Nanobody design against the antitoxin SocA-like Panacea domain-containing protein

The target, antitoxin SocA-like Panacea domain-containing protein: MQLSFSHKKATQALNFFARAAGGKINKMKALKLIYFADRYHLRSYGRPITNDTYFAMKFGPVASQCLNLLNENEDYTAPEENKYRQAFLERENNEHYASKAAVNETVLSQTDLESLNYAWENYKDKDQFELAEETHRFPEWQQHKAALDSELATRRFMSYLDFLENPEQGVEKLPLLTEEIKEDLAEELHSLQAVESIWS

The starting nanobody, numbered sequentially along its chain: DVQLQESGGGLVQAGGSLRLSCAASGSIDNFAILGWWRQAPGKEREFVARILILGLTKLADSVKGRFTISIDSAENTLALQMNRLKPEDTAVYYCFAYRGVEYWGQGTQVTVSS

This is the structural model for those sequences.
Amino acid sequence: MQLSFSHKKATQALNFFARAAGGKINKMKALKLIYFADRYHLRSYGRPITNDTYFAMKFGPVASQCLNLLNENEDYTAPEENKYRQAFLERENNEHYASKAAVNETVLSQTDLESLNYAWENYKDKDQFELAEETHRFPEWQQHKAALDSELATRRFMSYLDFLENPEQGVEKLPLLTEEIKEDLAEELHSLQAVESIWS
Amino acid sequence: DVQLQESGGGLVQAGGSLRLSCAASGSIDNFAILGWWRQAPGKEREFVARILILGLTKLADSVKGRFTISIDSAENTLALQMNRLKPEDTAVYYCFAYRGVEYWGQGTQVTVSS
């Protein structure tokens, strides 16, 4: 399932985490925080924040378009996306990026901000490797573990529908979904894809 | 903290109509799922209808063709139009909302006399 990526929301969500961290943040850590925020918004509101494309990789789920923005990889990003990012984010080195400006809150909805704050407050004290290990406990990543461990693939496509699965007790910090709520949220996601699927 | 308040319940003769409303203390457009459940004396609470934020509706088989669920964003309310009411529709009707957590109203009594 793919949705239309929002580079403005992605840039401001990454900006939110850099500013919450005191001005700069580890890139891998920020990508895990994006994953937890998207997962929160999906399970609470039936849609993600950034509409990014996720891949399961060795160190957990990766929001691939957010990663491309942070790596400044012009082969995989449009000029308008890079121009927007440049106004708010600055690459510090291969591992870190910094905020250049205040978060533009007109881009992020109240529920987007709620989700970003949830991710920060619940995961801020873990480093990038501890966060990667935490993400390995979630079923949407676990289903790809065998393929990743076997090195037959370096990444596996992740569906947002799988973010609705309930992990084992003690893993989830959010309320578990009943089957009825899960089915309703899945229907909402399918409807979103139909609305946005003019080209894809 | 979200609060839900139902109104529009009452006594009606079989074949009649009622319109229930549910007012929310926060923006109703921020809920992923809005709905109505009901509970008759001595029975478990049962699903009646729900509407998703993009407008998709689902109704229980027992009320299809008779009940309509809708959102009025301008009034910030959820509504249930109940037509051709039957004595078995007699119950306390609860407004339900979901946004990561379930919220329930206090309920409004609907009584359908034969």

All structures and effects on binding here are computed predictions, not measurements.

Q: Does predicted binding survive changing the nanobody's isoleucine 33 to leucine, arginine 50 to glutamate and tyrosine 98 to arginine?

A: No, it weakens greatly, and the starting design remains the baseline, the best design so far. There, Ile33 rests against target Ile181 and Asp184, and Arg50 forms salt bridges with target Asp184 and Glu187. Tyr98 hydrogen bonds to the target's Arg43 backbone and packs against its Ser44, Ile181 and Leu185. The variant cannot be placed reliably on the target. An acid facing acids and a charge beside hydrophobic side chains could both hurt, but their effects cannot be separated.

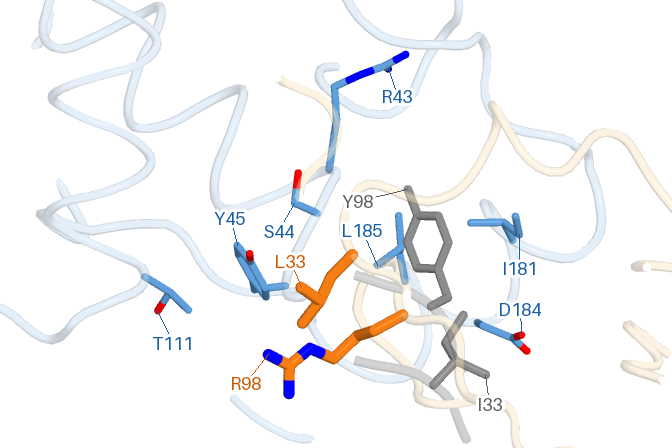
Tyrosine 98 to arginine and isoleucine 33 to leucine, with old side chains gray, new ones orange, and target residues, including Arg43, Ile181 and Asp184, blue. Here and below, any dashes link polar atoms that lie close in one sampled model; the text goes by what most predictions agree on, which may be fewer bonds.

Q: Is tyrosine 98 to methionine, in CDR3, a neutral change for binding?

A: No, it is predicted to be highly detrimental, leaving no dependable bound arrangement. Methionine is hydrophobic but lacks tyrosine's flat ring and hydroxyl, suggesting that hydrophobicity alone cannot satisfy the site between target Arg43 and Leu185.

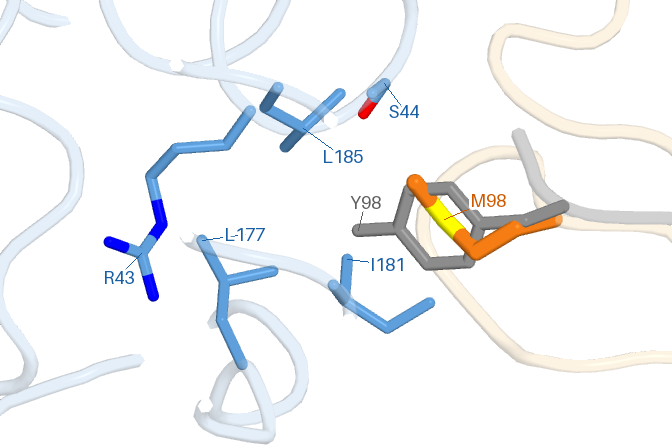
Tyrosine 98 to methionine, with target Arg43, Ser44, Ile181 and Leu185.

Q: Is the variant with leucine 52 to lysine, tyrosine 98 to leucine and arginine 99 to tyrosine a poorer binder than the baseline?

A: Yes, a far poorer one in the prediction. In the baseline, Leu52 of CDR2 lies across target Asp184, Glu187 and Glu188, and Arg99 of CDR3 leans on target Tyr45. The variant's placement is too uncertain to show new contacts. Losing Tyr98 is a plausible cause, though the other replacements may contribute.

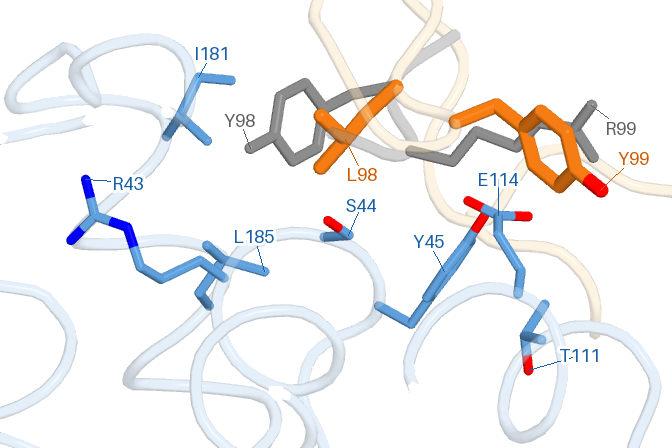
Tyrosine 98 to leucine and arginine 99 to tyrosine, with target Ser44, Tyr45, Glu114 and Ile181.

Q: In what direction, if any, would asparagine 30 to threonine, arginine 50 to isoleucine and tyrosine 98 to leucine move binding?

A: Steeply downward, as modelled, and again without a trustworthy placement. Asn30, in CDR1, only grazes target Tyr45, Gln110 and Thr111. The other replacements remove the charge behind Arg50's salt bridges and Tyr98's hydrogen-bonding group, which seem likelier causes, although neither is isolated here.

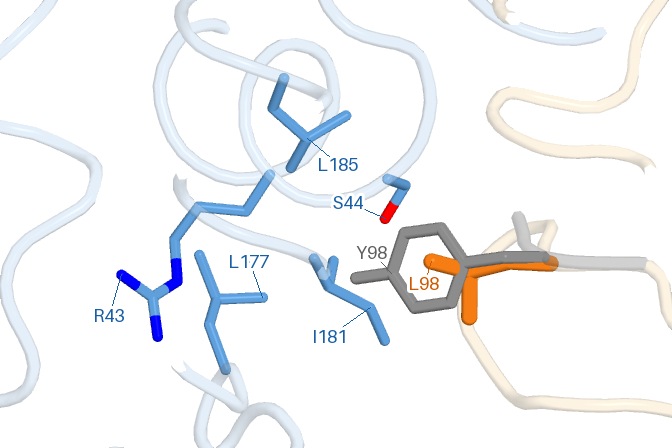
Tyrosine 98 to leucine, with the variant laid onto the baseline's pose beside target Arg43, Ile181 and Leu185.

Q: Might the isoleucine 33 to phenylalanine variant be expected to bind more poorly?

A: Yes, poorer binding is expected. This CDR1 position keeps its contacts with target Ile181 and Asp184 and now reaches Leu185 too. CDR2, however, loses Leu52's packing on target Asp184, along with Ile53's packing and Leu54's backbone hydrogen bond at target Glu188. The larger ring may push the neighboring loop off the target helix.

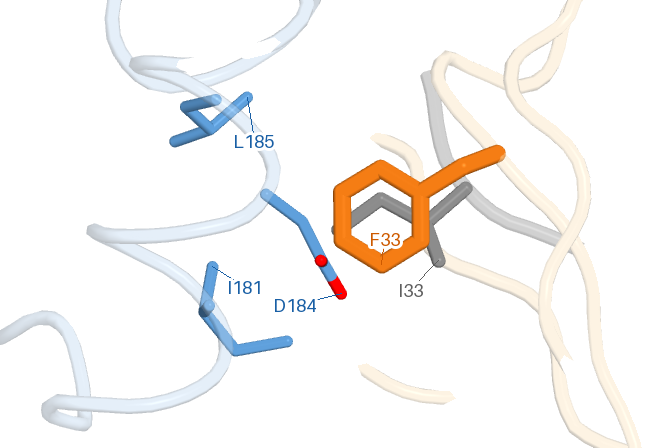
Isoleucine 33 to phenylalanine, with target Ile181, Asp184 and Leu185.

Q: Does binding survive leucine 56 to asparagine intact?

A: Yes, and it is predicted to improve, making this variant the baseline. Leu56, in CDR2, packs against target Glu187, whereas Asn56 hydrogen bonds to target Ser191. A small amide probably suits this polar stretch of helix better than a hydrocarbon side chain does.

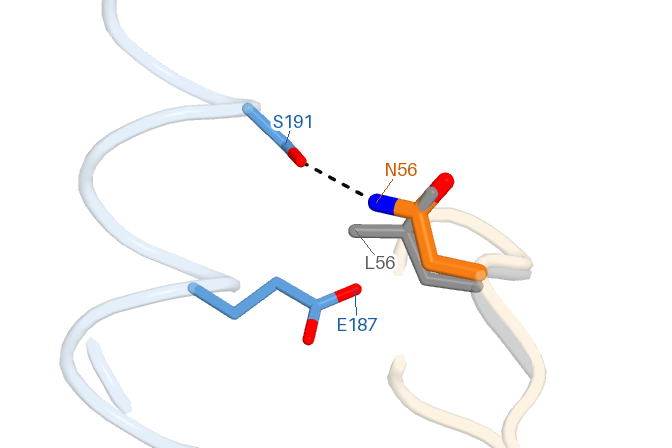
Leucine 56 to asparagine, with target Glu187 and Ser191.

Q: Is glutamate 102 to glutamine neutral as far as binding goes?

A: Yes, neutral in the prediction, and the baseline keeps Glu102. Both side chains pack from CDR3 against target Ile181, a contact that seems to rely on their similar shape rather than on charge.

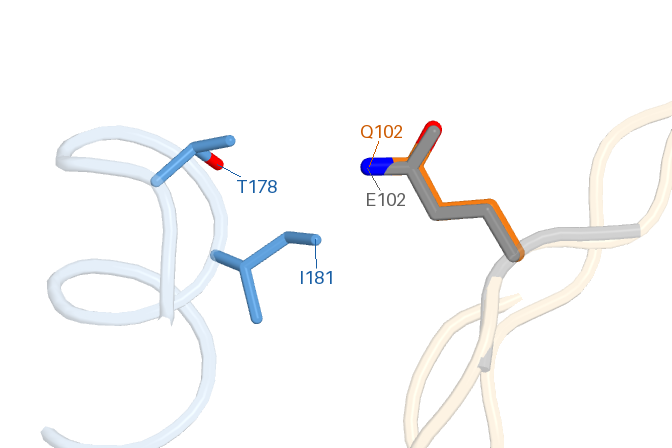
Glutamate 102 to glutamine, with target Thr178 and Ile181.

Q: Is the tyrosine 98 to histidine variant a poorer binder than the baseline?

A: Yes, it is modelled as much poorer. Histidine retains the hydrogen bond to the target's Arg43 backbone and the packing on its Ile181 and Leu185. But packing on target Ser44 disappears, as does the backbone hydrogen bond between that serine and nanobody Gly100. New contacts from Ile33 to target Leu185 and from Val101 to target Pro175 do not compensate. Tyrosine's larger ring may be needed to seat CDR3 against Ser44.

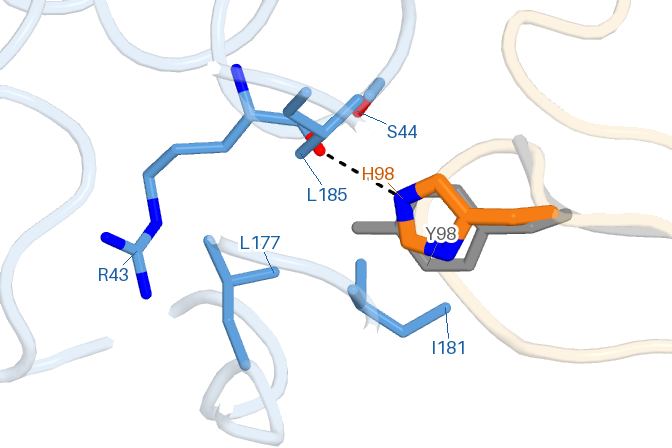
Tyrosine 98 to histidine, with target Arg43, Ser44, Ile181 and Leu185.

Q: In what direction, if any, would isoleucine 53 to glutamine move binding?

A: Upward, by prediction, so Gln53 joins Asn56 in the baseline. Before the replacement, this CDR2 residue only brushes target Tyr45, Arg47 and Glu188; afterward it brushes just Glu188. These contacts do not explain the gain, though shedding a poorly buried hydrophobic group near charged residues might help.

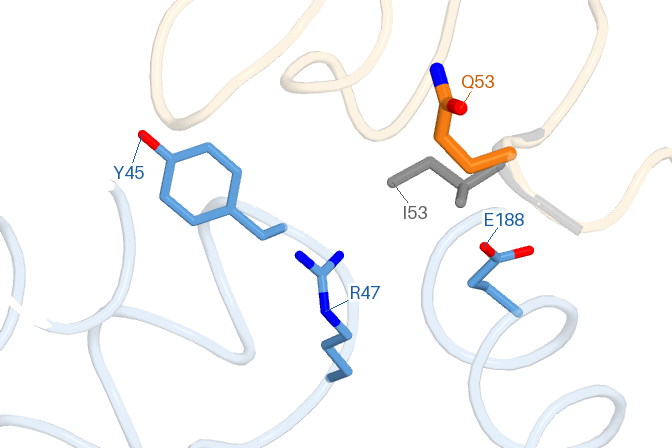
Isoleucine 53 to glutamine, with target Tyr45, Arg47 and Glu188.

Q: On this baseline, might glutamate 102 to glutamine be expected to weaken binding?

A: No; predicted binding is similar, and the replacement is set aside. Packing against target Ile181 again persists with or without the negative charge.

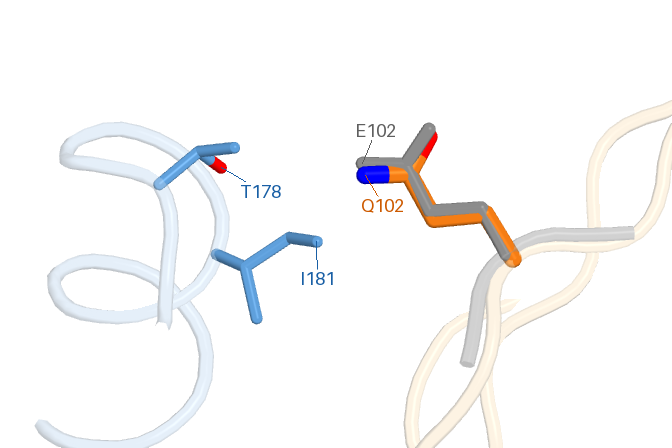
Glutamate 102 to glutamine, beside target Thr178 and Ile181.

Q: Does binding survive aspartate 29 to histidine intact?

A: Yes, it is computed to be essentially intact, and the baseline stands. Neither residue makes a lasting target contact from this CDR1 position, which probably explains the indifference to size and charge.

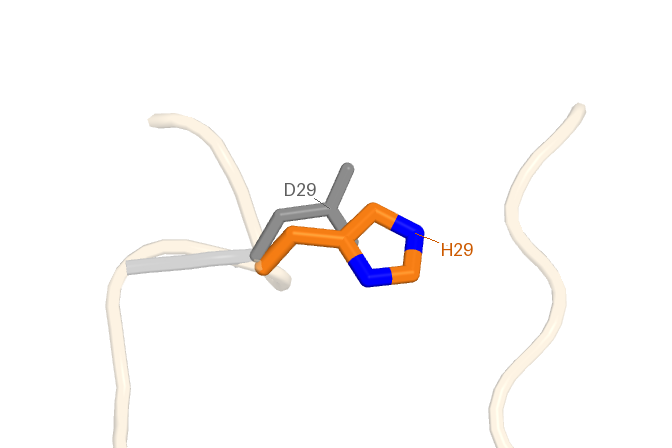
Aspartate 29 to histidine, with no target residue near enough to draw.

Q: Is leucine 52 to isoleucine a neutral change for binding?

A: No, it is predicted to be detrimental. Both isomers pack against target Asp184, Glu187 and Glu188, and the variant even adds hydrogen bonds from Gln53 to target Arg47 and from Asn56 to target Glu187. The contacts leave the loss unexplained; branching closer to the backbone may fit less comfortably here.

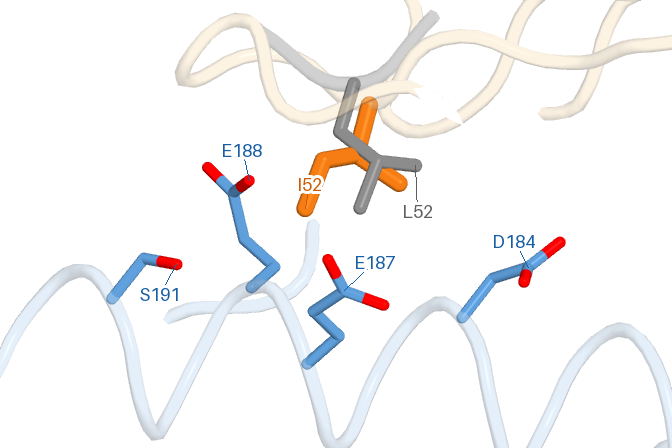
Leucine 52 to isoleucine, with target Asp184, Glu187, Glu188 and Ser191.

Q: Is the variant with asparagine 30 to leucine, glutamine 53 to alanine and glutamate 102 to glutamine a poorer binder than the baseline?

A: No, it is predicted to be better, and all three replacements enter the baseline. Asn30 by now packs on target Thr111, whereas Leu30 only skims that residue and target Tyr45 and Gln110. Position 53 still grazes target Glu188, and position 102 still rests on target Ile181. No new firm contact accounts for the gain. Gln102 alone looks neutral, which points toward the other replacements or the combination without singling one out.

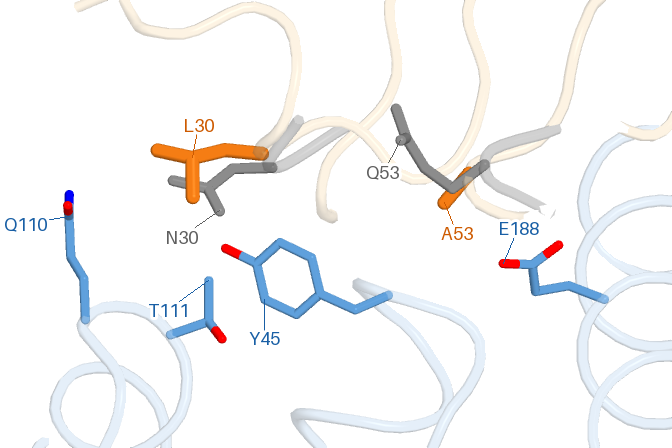
Asparagine 30 to leucine and glutamine 53 to alanine, with target Tyr45, Gln110, Thr111 and Glu188.

Q: In what direction, if any, would alanine 53 to arginine move binding?

A: In neither; modelled binding stays about level, and Ala53 remains. Alanine scarcely reaches target Glu188, while arginine packs against target Arg47, bringing two positive charges together. The added packing and the repulsion may roughly cancel.

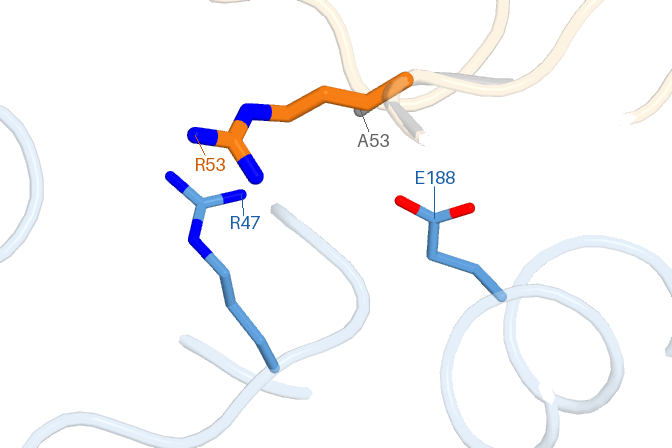
Alanine 53 to arginine, with target Arg47 and Glu188.

Q: Might the arginine 99 to leucine variant be expected to bind more poorly?

A: Yes, weaker binding is expected. In the current baseline, Arg99 packs against and hydrogen bonds to target Tyr45, and forms a salt bridge with target Glu114. Leucine preserves only the packing, suggesting that arginine's charged tip adds something a hydrocarbon cannot.

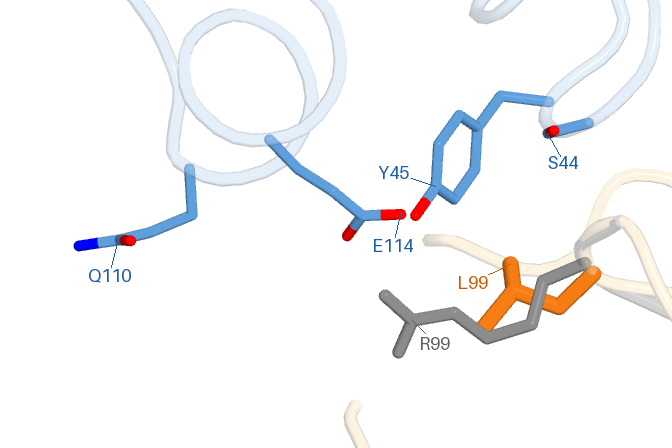
Arginine 99 to leucine, with target Ser44, Tyr45, Gln110 and Glu114.

Q: Does binding survive tyrosine 98 to isoleucine intact?

A: No, predicted binding weakens sharply. Isoleucine keeps contact with target Ile181 but loses the hydrogen bond to the target's Arg43 and the packing on its Ser44 and Leu185. Framework Trp37 also parts from target Glu180, while Leu30 gains packing on target Thr111 and Val101 on target Pro175. A short, branched side chain apparently cannot span the site as tyrosine does.

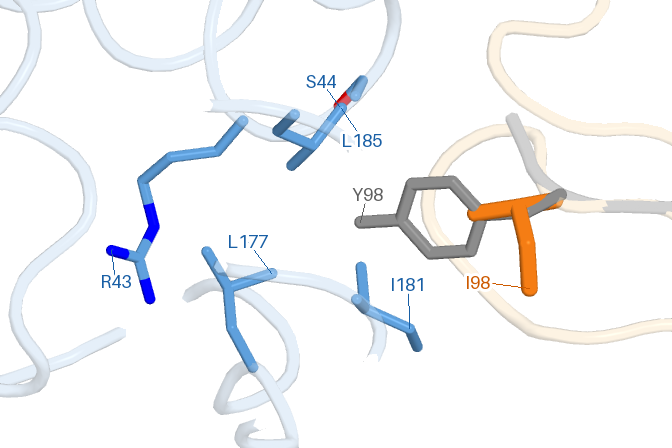
Tyrosine 98 to isoleucine, with target Arg43, Ser44, Ile181 and Leu185.

Q: Is combining leucine 30 to histidine, arginine 50 to asparagine and glycine 100 to leucine neutral for binding?

A: No, it is computed to be severely detrimental. His30 keeps only a glancing contact with target Tyr45. Asn50 hydrogen bonds to target Asp184, replacing arginine's salt bridges to Asp184 and Glu187. Leu100 packs against target Tyr40, Ser44 and Pro175 but lacks glycine's backbone hydrogen bond to Ser44.

Elsewhere, nanobody Lys58 gains a salt bridge with target Asp184, Phe96 meets target Ile181 as Gln102 leaves it, and Val101 meets target Pro175. The lost interactions at positions 50 and 100 plausibly outweigh these additions, but no single replacement can be blamed.

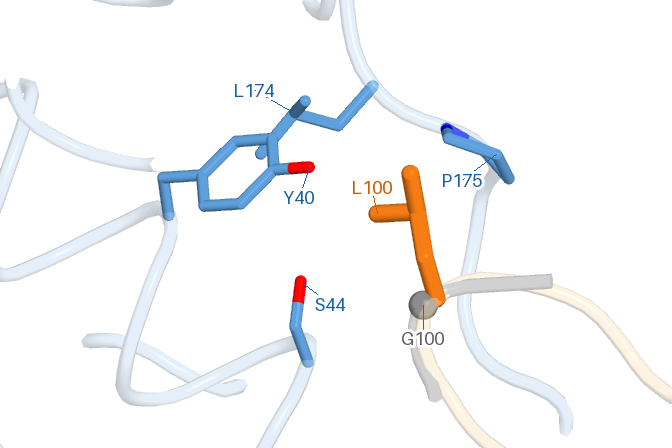
Glycine 100 to leucine, with target Tyr40, Ser44, Leu174 and Pro175.

The best design overall differs from the start by asparagine 30 to leucine, isoleucine 53 to alanine, leucine 56 to asparagine and glutamate 102 to glutamine. It is predicted to bind far better than the starting nanobody, and its interface is modelled with confidence.

Its sequence: DVQLQESGGGLVQAGGSLRLSCAASGSIDLFAILGWWRQAPGKEREFVARILALGNTKLADSVKGRFTISIDSAENTLALQMNRLKPEDTAVYYCFAYRGVQYWGQGTQVTVSS

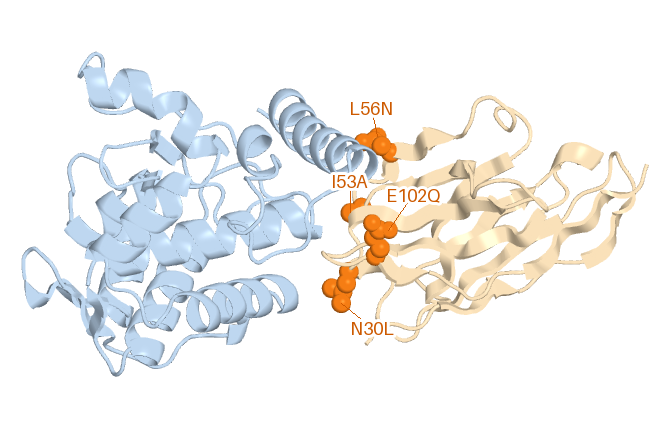
The final complex, with the target pale blue, the nanobody pale orange and side chains that differ from the start as orange spheres.

Against this target, the predictions favor a CDR3 anchored by Tyr98, whose ring and hydroxyl link the target's Arg43 and Ser44 to its hydrophobic Ile181 and Leu185. Methionine, histidine and isoleucine each fall far short. Beside it, they favor Arg99, reaching target Tyr45 and Glu114, and designs that keep Gly100's backbone bonded to target Ser44.

Along the target's acidic helix, the favored design holds positively charged Arg50 against Asp184 and Glu187, although the evidence for keeping Arg50, like Gly100, comes from combined replacements. Nanobody Ile33 and Leu52 supply aliphatic packing that appears sensitive to shape, and polar Asn56 is preferred to leucine near target Ser191. Ala32, Trp37 and Leu54, never varied, complete the interface at target Tyr45, Glu180 and the Glu188 to Leu192 stretch, respectively.

The predictions leave most room for change at nanobody positions 29, 30, 53 and 102. They argue against a bulky ring at 33, isoleucine at 52, losing the charged tip at 99, and accepting extra packing at the cost of the central salt bridges and backbone hydrogen bonds.